The target is thioredoxin: MSSDKIVHLTDSSFDTDVLNAERPTLVDFWAEWCGPCKMIAPILDEIAEEYQDKLIITKLNIDENPGTAPKYGIRGIPTLLLFKNGEVAATKVGALSKGQLKEFLDANLS

The starting nanobody, numbered sequentially along its chain: QVQLAESGGGLVQPGGSLRLSCSASGGSSLIYDQGWYRQAPGKQRELVASIDTKNPSKTNYADSVKGRFTISRDNVEKRVYLEMNNLKPEDTAVYYCNADPELAFYWGQGTQVTVSS

Co-folded model of the target and the binder:
Amino acid sequence: MSSDKIVHLTDSSFDTDVLNAERPTLVDFWAEWCGPCKMIAPILDEIAEEYQDKLIITKLNIDENPGTAPKYGIRGIPTLLLFKNGEVAATKVGALSKGQLKEFLDANLS
Amino acid sequence: QVQLAESGGGLVQPGGSLRLSCSASGGSSLIYDQGWYRQAPGKQRELVASIDTKNPSKTNYADSVKGRFTISRDNVEKRVYLEMNNLKPEDTAVYYCNADPELAFYWGQGTQVTVSS
């Protein structure tokens, strides 16, 4: 099994990898032209390592996969959606520091 | 949080003109770089035009629209406009107004532009 701790989603894999996931799953909606998205990318890599026993970190490129973001009313990126049992449990819009991301996750992971 | 609303789309014949308008509200940051993106079915979203917040005469255009489209901003009304002239069928897309505050990139619901004979 490869050691890539971040799951890269597609519109077609979203149901299986996020909605049917048995663990809490964080989805990062992003695009290559989005400067703030690039700011949080290395932070997500660090968090994926540190939180690997608590949640799954995933990313969905909205240009390559245009079908999912509209379903969740996404009108700003980066947007982090935390899914639990196939439902959105928490939302955060905008780039944030590692500390802010950990605070967000810790508040929403039971 | 910034909220954006696009308007002014519609159905036009090739060679026609449309003027798109975008209003912005909300958010604690009042300085945004703004622009227009478009997305045709099955294609990636692409930049159409952008305008610098601090210097509105500093604009950028996609090569495919240069000379035909003009972006402008009304700082008093906090509106961004896209004047589209000599429209072509390949301009058919959903057009999104965007704002790029330092921490996030936002867009509205979009306005459909259809260029068809």

All structures here are computed, and every verdict on binding is a prediction drawn from a modelled interface, not a measurement.

The first mutant makes three changes in the binder's CDR3 loop: P101I, L103F and Y106N. In the starting design, which serves as the template, P101 grazes target P36, L103 shares a backbone hydrogen bond with target A95, and Y106 rests on target G76 and V93. The combination is predicted to be harmful and is dropped. No reliable bound arrangement emerges. Losing the tyrosine ring may remove useful packing, but its effect cannot be separated from the other changes.

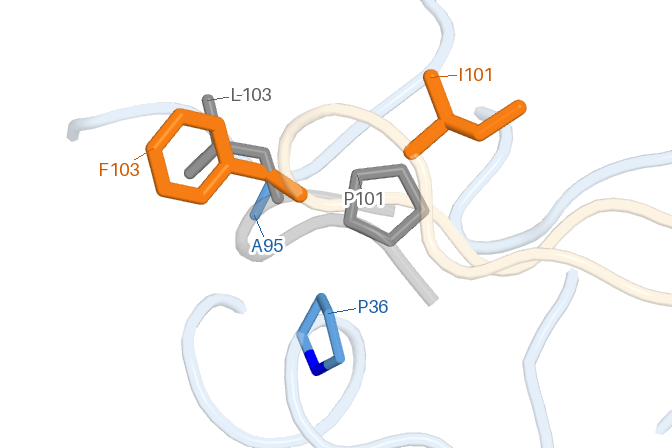
L103F and P101I with target P36 and A95, showing old side chains in gray, new ones in orange and target residues in blue. These views use one predicted model apiece and draw its polar contacts as dashes; the text counts only contacts that most of the models share.

E102D, A104G and F105Y alter the same loop. E102 skims target P36 and M39, and A104 lightly meets target P36, I77, P78 and G94. F105 lies against target W33, with its backbone hydrogen-bonded to that of target I77. The prediction is that these changes are harmful, so the template stands. Again the binder cannot be placed with confidence. Glycine might make the loop too flexible, though no contacts are available to support this.

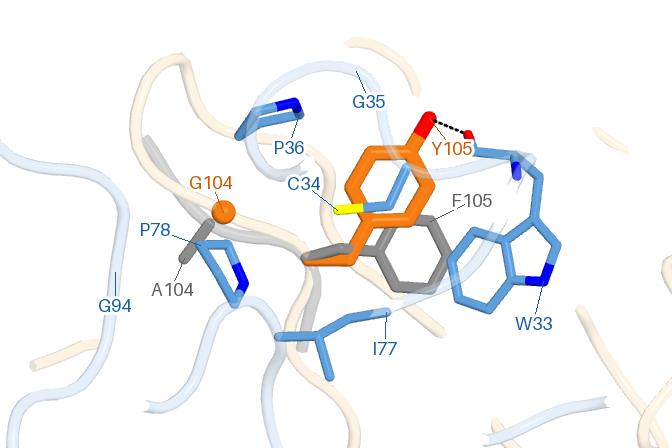
F105Y and A104G with target W33, P36, I77 and G94.

The next mutant pairs D100E with F105H, replacing an aspartate that brushes target P36 and the phenylalanine beside target W33 and I77. It is predicted to be harmless, with no gain, and is not kept. E100 has no lasting contact, while H105 retains both the W33 packing and the backbone bond to I77. One flat ring can apparently stand in for another, despite the difference in polarity.

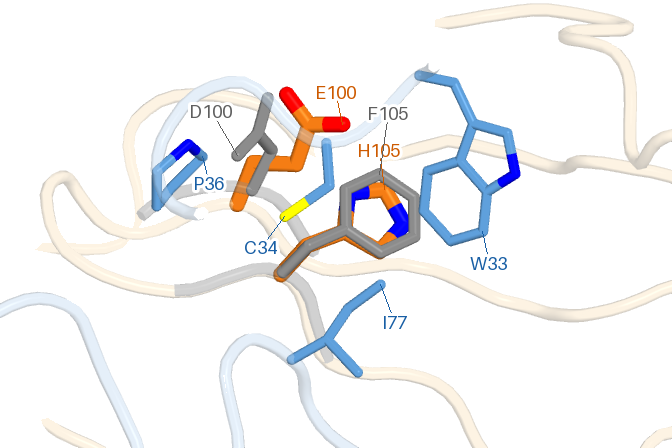
F105H and D100E with target W33, C34, P36 and I77.

E102H, L103N and F105Y replace the glutamate near target P36 and M39 and the residues whose backbones pair with target A95 and I77. Predicted binding is essentially unchanged, and the template stays. Both backbone bonds survive and Y105 leans on target W33, but H102 finds no stable partner and binder Q109 stops packing against target R75. Main-chain bonds need no particular side chain, which probably explains the tolerance.

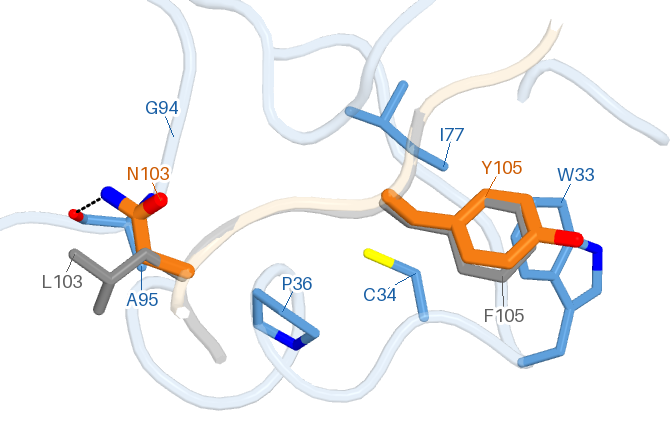
F105Y and L103N with target W33, I77, G94 and A95.

A104T alone enlarges the alanine that sits lightly among target P36, I77, P78 and G94. This change is predicted to be harmful and is discarded. The threonine presses on target G76 and G94, while binder Q109 loses its packing against target R75. Position 104 lies between two backbone-bonded residues, so a branched side chain may disturb how that stretch seats.

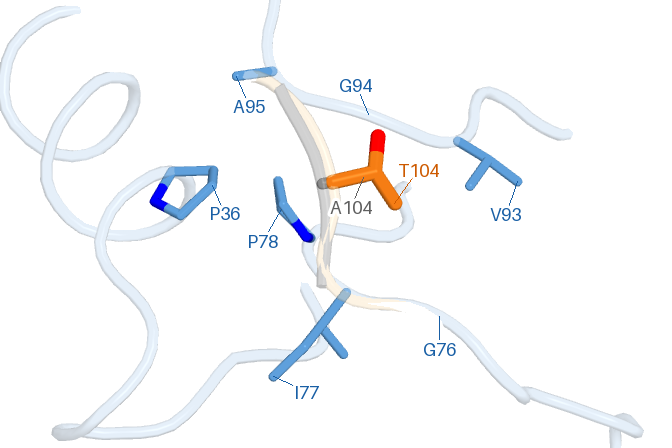
A104T with target G76, I77, P78 and G94.

L30G removes a CDR1 side chain with no regular target contact, and P101K, made alongside it, replaces the proline at the edge of target P36. Together they are predicted to be helpful, and this mutant becomes the template. G30 remains out of contact, K101 still only grazes P36, and binder Y106 comes off target G76. The contacts do not explain the gain, and neither change can be credited alone.

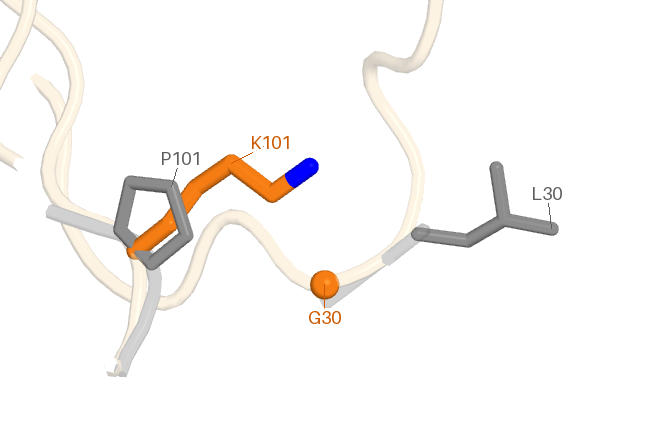
P101K and L30G, with no target residue near enough to draw.

A104Y and Y106D put a large ring in place of the alanine near target I77, P78 and G94, and an acid in place of the tyrosine on target V93. The pair is predicted to be severely harmful and is rejected. No dependable complex is modelled. Crowding at 104 and a charge against hydrophobic valine are both plausible causes.

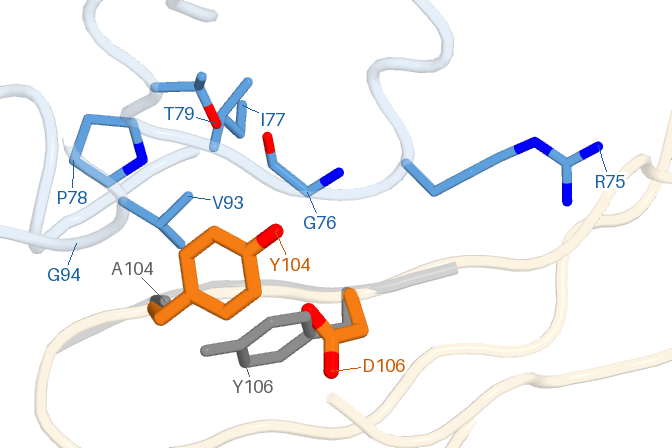
A104Y and Y106D with target G76, I77, P78, V93 and G94.

Another mutant combines E102T, F105A and Y106W. In the template, E102 brushes target P36, F105 covers target W33, C34 and P36, and Y106 meets target V93. The predicted effect is neutral, and nothing is carried forward. T102 skims target P36 and M39, A105 keeps only the W33 contact and the backbone bond to target I77, and W106 spans target G76 and V93. Binder W107 gains target W33, while L103 loses its packing on target A95 and Q109 its hydrogen bond to target R75. Added tryptophan packing may offset the losses.

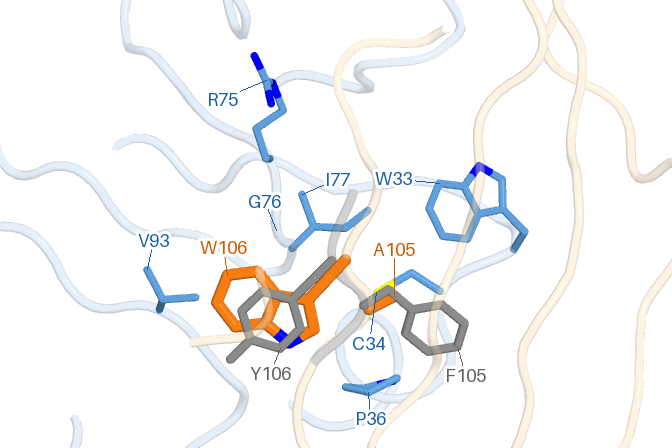
F105A and Y106W with target W33, P36, G76, I77 and V93.

F105H is now made by itself, exchanging the ring that covers target W33, C34 and P36. It is predicted to be harmless but no improvement, so phenylalanine stays. Histidine meets the same residues and preserves the backbone bond to target I77, although binder Q109 loses its hydrogen bond to target R75. The site seems not to require a purely hydrophobic side chain.

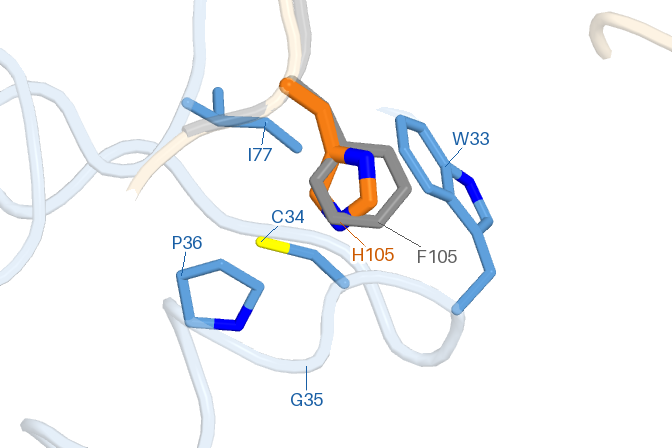
F105H with target W33, C34, G35, P36 and I77.

S29D and D33E alter binder CDR1 residues that make no persistent contact with thioredoxin. They leave predicted binding much as it was and are not adopted. Neither new acid engages the target, which is probably why they matter little.

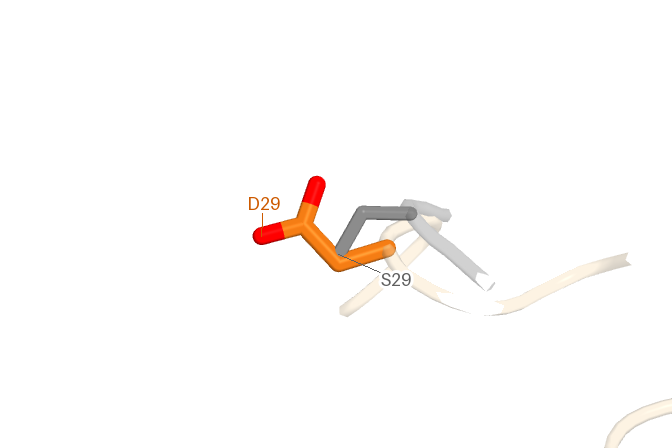
S29D, with no target residue in drawing range.

A104L places a larger hydrophobic side chain where alanine just reaches target P36, I77, P78 and G94. The change is harmful in the prediction, and alanine is retained. Leucine contacts target G76, I77, V93 and G94, and binder L103 gains target M39, but W107 parts from target I74. Since threonine also sets the design back, bulk is a likelier problem than polarity. More contact need not mean a better fit.

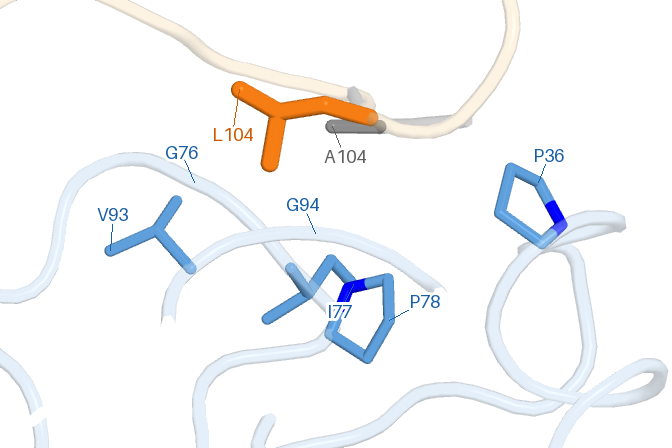
A104L with target G76, I77, V93 and G94.

In the binder's CDR2, T53I replaces a threonine that has no consistent partner on the target. It is predicted to make no real difference, and the template is unchanged. Isoleucine finds no partner either, so its added hydrophobic surface presumably goes unused.

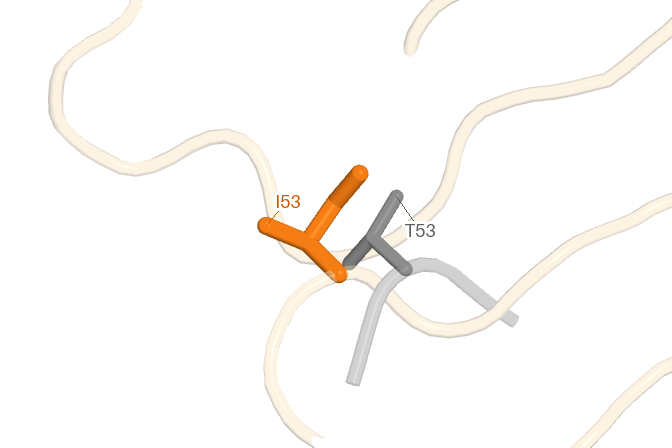
T53I, with no target residue close enough to show.

F105M exchanges the ring over target W33, C34 and P36 for a flexible, sulfur-containing chain. Predicted to be helpful, it enters the template. Methionine keeps those contacts and the backbone bond to target I77. Elsewhere, binder R45 gains a backbone hydrogen bond to target D63, L103 reaches target M39, and Y106 returns to target G76. Binder W107 loses target I74, and Q109 its hydrogen bond to target R75. Methionine may mould itself to the tryptophan and proline, letting the surrounding interface settle.

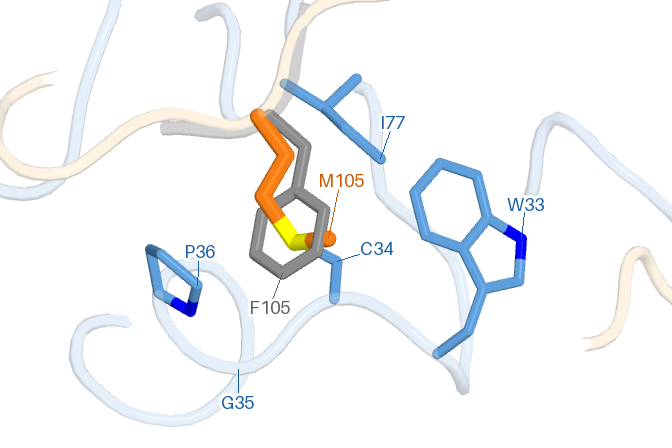
F105M with target W33, C34, G35, P36 and I77.

S28T, Y32D and M105H replace two non-contacting CDR1 residues and the methionine on target W33, C34 and P36. This mutant is predicted to be very harmful and is set aside. T28 and D32 stay off the target. H105 holds W33 and the backbone bond to target I77 but loses C34 and P36. That thinner packing may contribute, as may an indirect effect of CDR1 on the shape of CDR3.

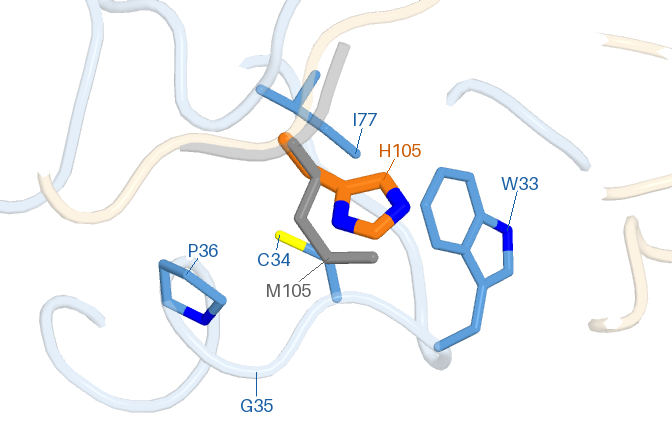
M105H with target W33, C34, G35, P36 and I77.

S29D, Y32D and Q34M all fall in the binder's CDR1, at positions without sustained target contact. The set is predicted to be harmless, offers no advantage and is not kept. None of the new residues engages thioredoxin. Y32D is therefore tolerated in this company, which argues against blaming it alone for the preceding result.

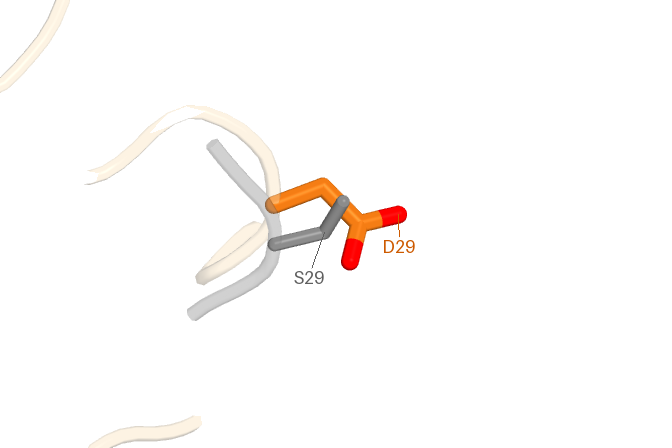
S29D, with no target residue near enough to appear.

D33K, D100E and M105H change two binder aspartates, neither in steady contact with the target, and the methionine against target W33, C34 and P36. The combination is predicted to be helpful and becomes the template. K33 and E100 form no lasting target contacts, while H105 keeps all of methionine's packing partners and the backbone bond to target I77. The contacts leave the gain unexplained. Histidine at 105 has now appeared in neutral, harmful and helpful mutants, suggesting that the accompanying changes matter, perhaps by shaping the loop.

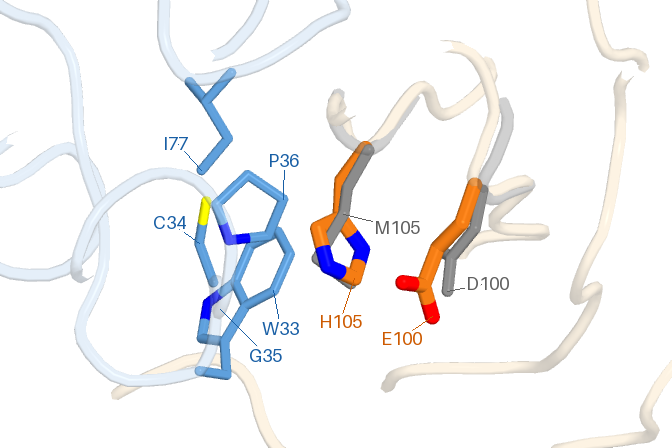
M105H and D100E with target W33, C34, G35, P36 and I77.

This mutant is the best design overall. It differs from the start by L30G, D33K, D100E, P101K and F105H, and is predicted to bind far better, with a confidently modelled interface.

Its sequence is: QVQLAESGGGLVQPGGSLRLSCSASGGSSGIYKQGWYRQAPGKQRELVASIDTKNPSKTNYADSVKGRFTISRDNVEKRVYLEMNNLKPEDTAVYYCNAEKELAHYWGQGTQVTVSS

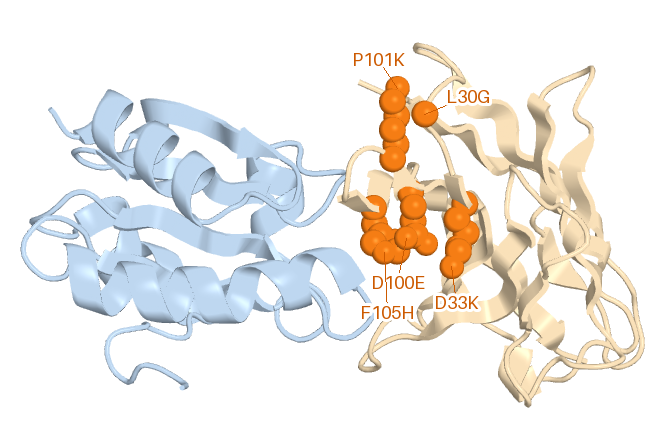
The whole final complex, with thioredoxin pale blue, the binder pale orange and side chains that differ from the start as orange spheres.

Against thioredoxin, the predictions favor a binder that lays an extended stretch of backbone along the target's loops, with positions 103, 105 and 107 hydrogen-bonded to target A95, I77 and R75, respectively. Leucine at 103 adds packing on target M39 and A95, though asparagine is tolerated in combination. Position 105 is best served by a side chain covering target W33, C34 and P36: methionine helps by itself, and histidine does well alongside K33 and E100. An aromatic residue at 106 suits target G76 and V93.

The framework, never varied here, supplies the rest. Binder W107 lies against target W33, I62 and R75 through I77, and binder Y37 and R45 also meet W33. Binder Q44 and R45 engage target D63, with Q44 also hydrogen-bonding to target E64.

The predictions favor keeping alanine at 104 and avoiding anything larger, even where it adds contacts. Glycine at 104 and small polar or acidic residues at 106 are also suspect, although they appear only alongside other changes. Positions outside the interface are often indifferent, but they feature in helpful combinations and are best judged together with the CDR3 sequence they accompany.